Designing a helical minibinder against a polyketide cyclase

The binder covers a largely hydrophobic surface on a polyketide cyclase from Actinomycetota. A helical stretch rich in leucine and isoleucine lies beside a nonpolar loop and more polar strands, and the binder lays two helices across this patch. All structures and binding outcomes here are computed estimates that have not been tested by experiment.

Target sequence: MARYTATIRTPWSPEKAFSYMSDLRNFEEWDPGVSSSKLVEGDEPGSDAAYDVKVSGTELRYETREFDPPRRTVVEARTALLRSYDIIEVTAAPGGTEVLYDATLELNGPLRIADPILGLFFKRIGDKAAGGMQNILEGERIE

Starting binder: SMEGLSNEEKRRRLEAFRRKLKAIIRLLRKIQRRLTRRIKRIKAHPGKDADFKIRQLKSEINFAADFIVNLKDMIPDTEYQLSQL

Computed backbone of the complex, before any changes:
Amino acid sequence: MARYTATIRTPWSPEKAFSYMSDLRNFEEWDPGVSSSKLVEGDEPGSDAAYDVKVSGTELRYETREFDPPRRTVVEARTALLRSYDIIEVTAAPGGTEVLYDATLELNGPLRIADPILGLFFKRIGDKAAGGMQNILEGERIE
Amino acid sequence: SMEGLSNEEKRRRLEAFRRKLKAIIRLLRKIQRRLTRRIKRIKAHPGKDADFKIRQLKSEINFAADFIVNLKDMIPDTEYQLSQL
């Protein structure tokens, strides 16, 4: 299992930051590893929403597990080889908002032998995503 | 972290790391071959949801490919560090 966390301070309001980040259709705008993200269940972001996301050629179906606007959303994708579990939390702060990205990647079955290196792989991906968040949110990483 | 280690201990750790990278790359390639054979079996005897199952298996093969690329990119860095000892 590997975990990646980043906190971005943005001048955006909590409502704006949450609305943007919780809509996974926007994923391809800020994460350079995402080439496509489409809403496939539900009509809009919400507890019933699911998204088909292409990450470096990998197709994952992210299902919403929690949706508590404007504060928190949790999405999860599962395949035979992996589980991805992503938390986005938004907290008001003086002059803006802090956006937490908290992602977990688990390997399943025979891939678990790669666990000792999984953290290095996930860090490389996470750092690129965090950089994209800084850029799109007009913010800076504080954690 | 290799702070405070002798050059000989740094060399041993870097060489072990390089061996582990190569071993995991070989395992990932094995998995890709297994998944490719699974796709062939489904194509030969399509059942319900064959198209969905094949798309999912192709996605898993692609995940393994991306993992391999990232692991291979670590090998030149490791070899450069070895060359500096």
């Amino acid at each position: 299992m590997a975990r990646y966390t980043a906190t971005i301070r943005t001048p955006w309001s909590p409502e704006k930051a949450f609305s943007y980040m919780s809509d996974l259709r926007n994923f391809e705008e800020w994460d350079p590893g995402v080439s496509s993200s489409k809403l496939v269940e539900g009509d809009e972001p919400g507890s019933d929403a699911a998204y088909d996301v292409k990450v470096s050629g990998t197709e994952l179906r992210y299902e919403t597990r929690e949706f508590d606007p404007p504060r928190r959303t949790v999405v999860e994708a599962r395949t035979a080889l992996l589980r991805s579990y992503d938390i986005i939390e938004v907290t008001a702060a003086p002059g803006g908002t802090e956006v937490l990205y908290d992602a977990t990647l688990e390997l399943n079955g025979p891939l678990r032998i790669a666990d000792p290196i999984l953290g290095l792989f996930f860090k490389r991906i996470g750092d690129k995503a965090a950089g994209g968040m800084q850029n799109i949110l007009e913010g800076e990483r504080i954690e | 972290s290799m702070e405070g280690l002798s050059n000989e201990e740094k060399r041993r750790r870097l060489e072990a790391f390089r061996r582990k990278l190569k071993a995991i790359i070989r395992l990932l390639r094995k998995i890709q071959r297994r998944l490719t054979r699974r796709i062939k079996r489904i194509k030969a005897h399509p059942g319900k949801d064959a198209d969905f199952k094949i798309r999912q298996l192709k996605s898993e093969i692609n995940f393994a490919a991306d993992f391999i690329v990232n692991l291979k990119d670590m090998i030149p860095d490791t070899e450069y560090q070895l060359s500096q000892l």

Each candidate is one edit to the binder and is compared with the working design, meaning the best so far.

1. Problem: What does Glu60 to Leu do in the binder's second helix? Solution: Predicted binding is essentially unchanged. Leucine keeps glutamate's contact with target Leu81 and adds Leu111, while a hydrogen bond to target Thr58 passes from the binder's Phe63 backbone to its Ser59. These shifts may offset one another, and the starting design stays.

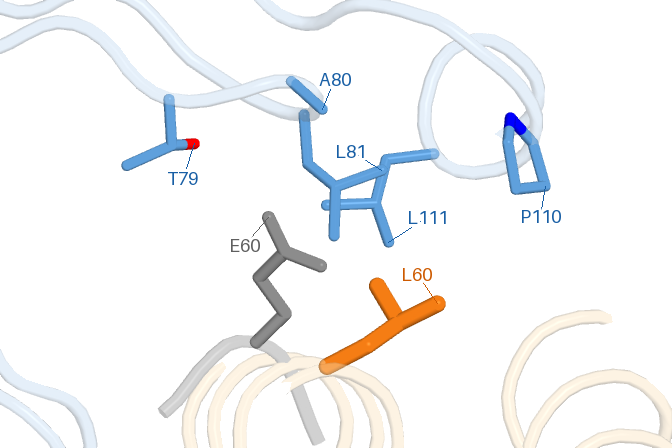
Glu60 to Leu near target Leu81 and Leu111, with the old side chain gray, the new one orange and target residues blue. In every panel, a dashed line is a polar contact in that particular model; the text counts only contacts that most of the models share.

2. Problem: How does Asn70 to Lys fare, farther along that helix? Solution: Predicted binding is improved, and the edit is kept. Both residues rest against target Phe121, whose ring may suit lysine's longer hydrocarbon stem. The binder's first helix also gains contacts with target Leu81, Pro110 and Leu111 and loses some with Ile117 and Leu120, so the cause may not be local.

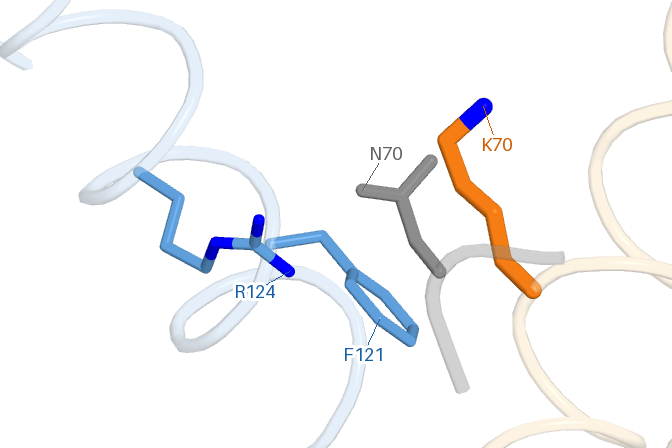
Asn70 to Lys beside target Phe121 and Arg124.

3. Problem: What follows from Ile24 to Gln in the first helix? Solution: This candidate is predicted to bind worse and is set aside. Isoleucine lies against target Ile113 and Ala114, a nonpolar spot that probably suits an amide poorly. The candidate cannot be placed reliably on the target, so glutamine's contacts are unknown.

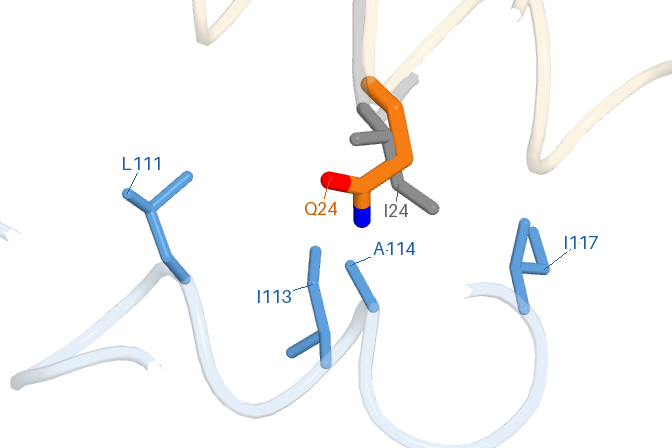
Ile24 to Gln, overlaid on the earlier design's pose, near target Ile113 and Ala114.

4. Problem: What about reversing a charge with Glu60 to Lys? Solution: Predicted binding is sharply reduced, so glutamate stays. In the working design it touches target Thr79, Ala80 and Leu81 and hydrogen-bonds to the Ala80 backbone. Lysine's side chain cannot accept such a bond, which may contribute, but no dependable arrangement emerges for this candidate.

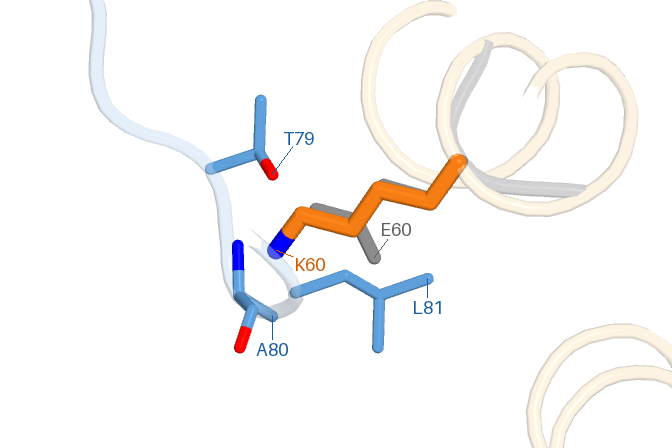
Glu60 to Lys, overlaid on the earlier design's pose, beside target Thr79, Ala80 and Leu81.

5. Problem: What is the effect of Ile31 to Asp in the first helix? Solution: The edit is expected to enhance affinity and joins the working design. Isoleucine touches target Leu81 and Leu111, whereas aspartate touches only Leu81, which hardly explains the gain. The benefit may arise elsewhere: binder Glu60 gains a hydrogen bond to the target's Leu81 backbone, and binder Arg55 no longer sits near the like-charged target Arg61.

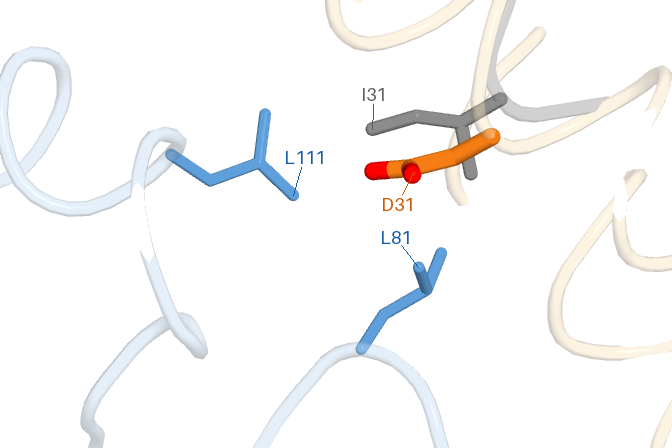
Ile31 to Asp with target Leu81 and Leu111.

6. Problem: Does Lys20 to Trp, in the first helix, make a difference? Solution: Predicted binding stays about level, and lysine is retained. Both residues touch target Ile113 and hydrogen-bond to its backbone. The large ring also reaches target Pro116 and Ile117, but binder Phe17 loses Ile117, so one contact may simply replace another.

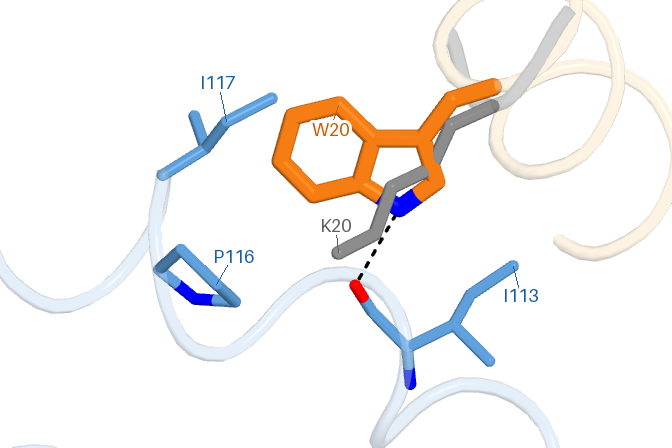
Lys20 to Trp alongside target Ile113, Pro116 and Ile117.

7. Problem: What happens with Pro76 to Val, late in the second helix? Solution: Predicted binding is effectively unchanged, and the edit is not kept. Neither residue makes lasting contact with the target, which probably explains the result, although binder Met74 does pick up target Phe121.

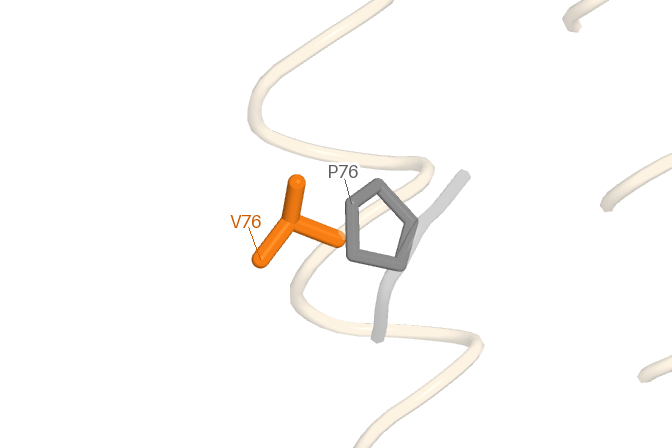
Pro76 to Val, with no target residue near enough to draw.

8. Problem: How does the interface respond to Ala64 to Ile in the second helix? Solution: The candidate is a much poorer predicted binder and is dropped. Alanine only grazes target Leu81. Isoleucine presses against it, as binder Phe63 now does, while binder Asp31 and Leu35 lose it. The branched side chain seems to crowd its neighbors away.

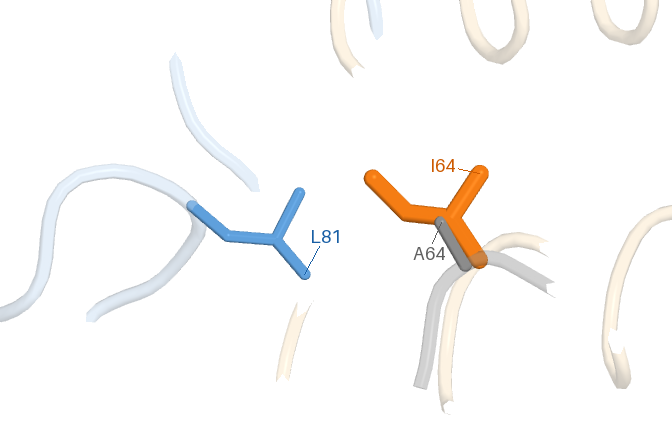
Ala64 to Ile next to target Leu81.

9. Problem: What comes of Phe67 to Leu in the second helix? Solution: The edit is predicted to diminish binding, so phenylalanine remains. Its ring spans target Ala114, Ile117 and Phe121, while leucine reaches only Phe121. Leucine is also hydrophobic but appears too small to cover this face of the target helix.

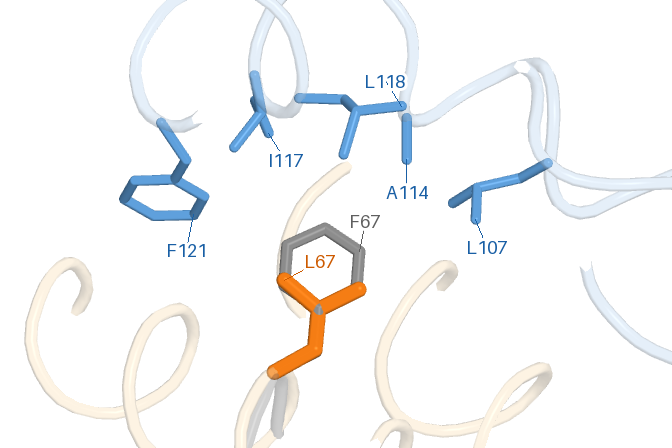
Phe67 to Leu among target Ala114, Ile117 and Phe121.

10. Problem: What does a flexible side chain do in Ala64 to Met? Solution: Predicted binding is reduced, and alanine stays. Methionine turns a glancing touch on target Leu81 into full contact, and binder Asp31 and Leu35 again lose that residue. The penalty is smaller than with isoleucine, perhaps because an unbranched chain adapts better to tight space.

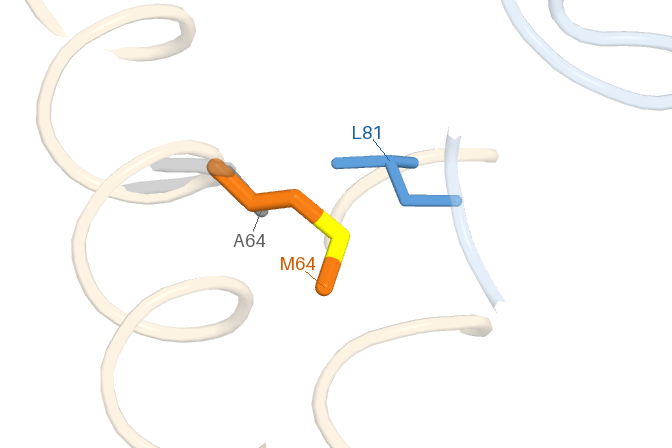
Ala64 to Met next to target Leu81.

11. Problem: How does Lys70 to Phe compare? Solution: It is expected to reduce affinity, and lysine is kept. Lysine touches only target Phe121, while the ring adds Ile117, Leu120 and Arg124. Binder Met74 loses target Ile117, but the contacts do not clearly explain the decline. Touching more of the target is no guarantee of a better prediction.

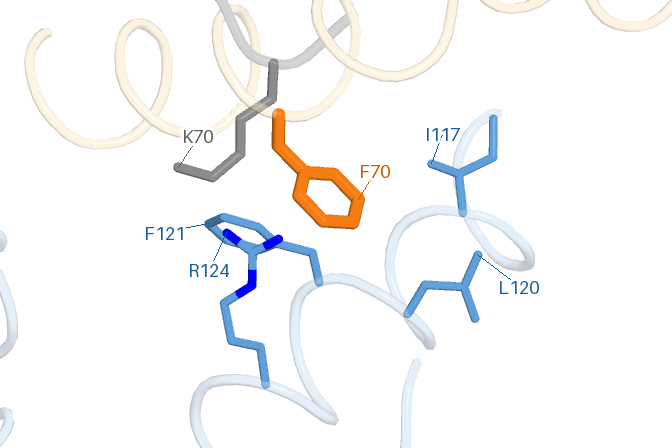
Lys70 to Phe with target Ile117, Leu120, Phe121 and Arg124.

12. Problem: What does Ser59 to Gln do where the second helix meets a target strand? Solution: This candidate is predicted to bind worse and is passed over. Serine fits against target Thr58 and Glu59 and hydrogen-bonds to the Glu59 backbone. Glutamine keeps that bond and adds another to Glu59, but leaves Thr58. The close fit of a short side chain may matter more than the added bond.

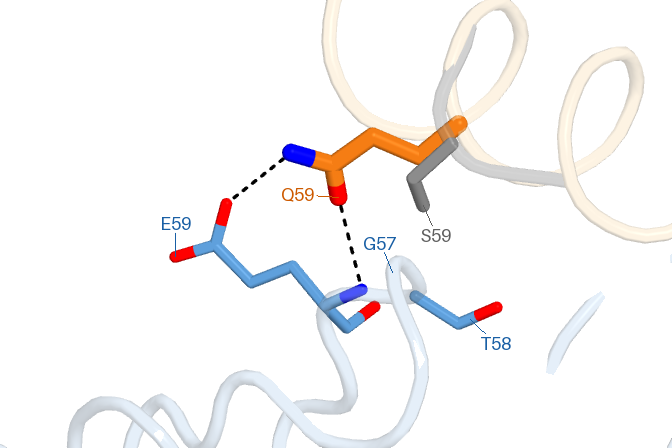
Ser59 to Gln beside target Gly57, Thr58 and Glu59.

13. Problem: What results from Ala23 to Ile in the first helix? Solution: Predicted binding is about the same, so the working design stands. Alanine just brushes target Ile113, and isoleucine settles against it. Binder Lys20 and Ile24 already contact that residue, so more coverage may add little.

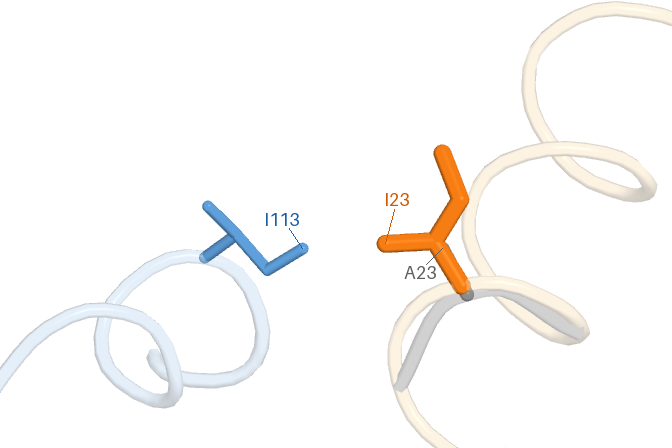
Ala23 to Ile near target Ile113.

14. Problem: And Ala23 to Leu? Solution: Predicted binding is again largely unchanged, and alanine remains. Leucine also makes fuller contact with target Ile113. It generally suits helices better than isoleucine, so the matching outcomes suggest that neither branching nor extra nonpolar surface matters much here.

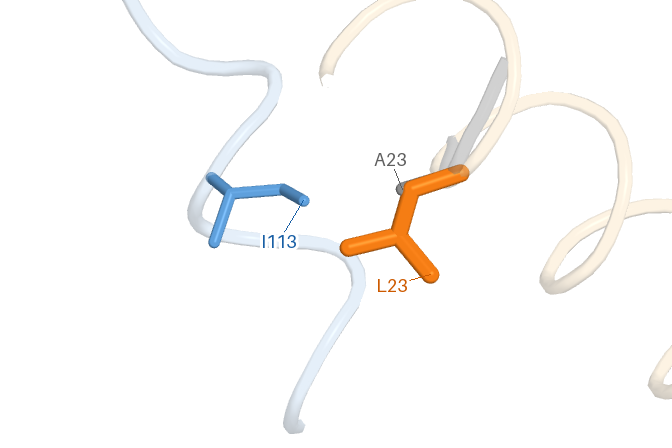
Ala23 to Leu near target Ile113.

15. Problem: What does Glu60 to Leu do in the current working design? Solution: It is predicted to boost binding and is carried forward. Glutamate's hydrogen bonds to target Thr79 and the Ala80 and Leu81 backbone disappear, but leucine lies against all three and adds Leu82. Binder Asp49 also forms a salt bridge with target Arg61. The same edit is neutral in candidate 1, so its value appears to depend on binder Lys70, Asp31 or both.

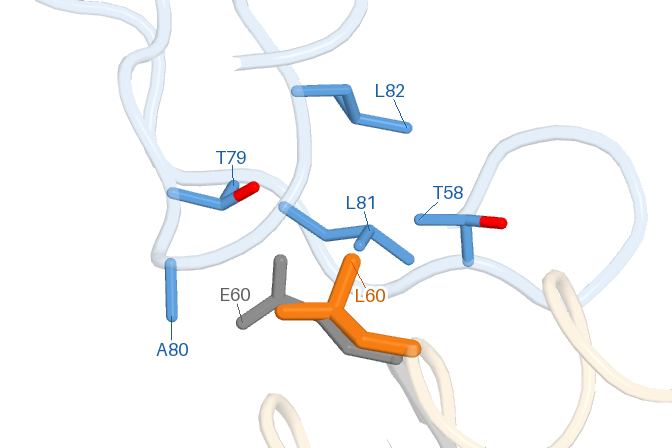
Glu60 to Leu with target Thr79, Ala80, Leu81 and Leu82.

16. Problem: What is the effect of Ser59 to Gly? Solution: Predicted binding is reduced, and serine stays. Glycine only skims target Gly57 and Thr58 and lacks serine's hydrogen bond to the target's Glu59 backbone. Losing that bond is a plausible cause, and glycine may also loosen the helix.

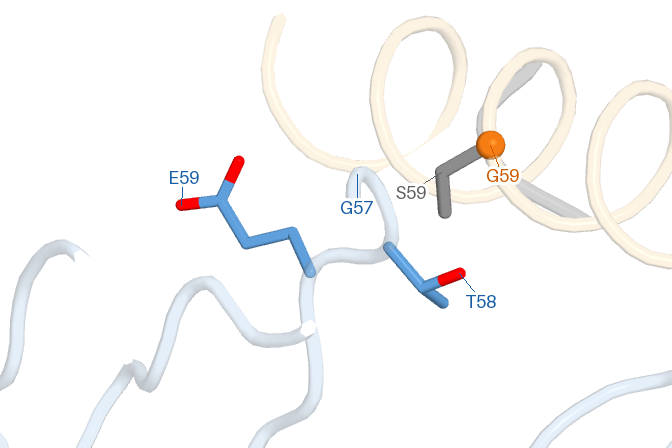
Ser59 to Gly beside target Gly57, Thr58 and Glu59.

The best design overall is candidate 15, which combines Asn70 to Lys, Ile31 to Asp and Glu60 to Leu. It is predicted to bind far better than the start, and its interface is modeled with confidence.

Final binder: SMEGLSNEEKRRRLEAFRRKLKAIIRLLRKDQRRLTRRIKRIKAHPGKDADFKIRQLKSLINFAADFIVKLKDMIPDTEYQLSQL

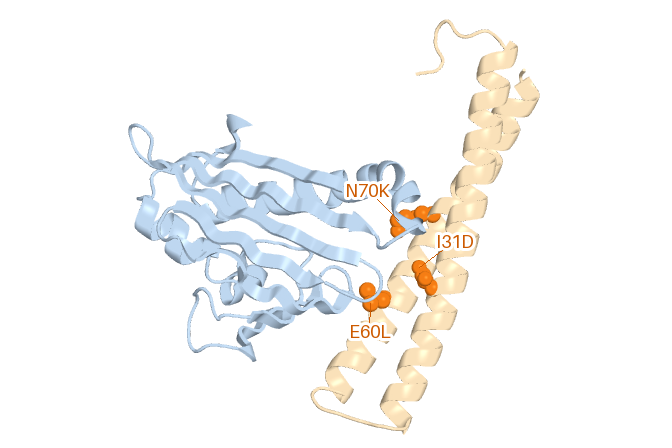
The final complex, with the target pale blue, the binder pale orange and the side chains that differ from the start as orange spheres.

For this target, the predictions favor a hydrophobic center: binder Ile24 against target Ile113 and Ala114, and an aromatic Phe67 across target Ala114, Ile117, Leu118 and Phe121. Binder Leu60, favored with Asp31 and Lys70 in place, covers target Thr79 through Leu82 beside the unedited Phe63. At the target strand they favor a small hydrogen-bonding residue, binder Ser59, and beside target Phe121 they prefer lysine to asparagine or phenylalanine. Extra bulk at binder positions 20 and 23 brings no clear gain. The binder choices to avoid, by these predictions, are bulky residues at 64, lysine at 60, glutamine at 24, a smaller side chain at 67, and glutamine or glycine at 59.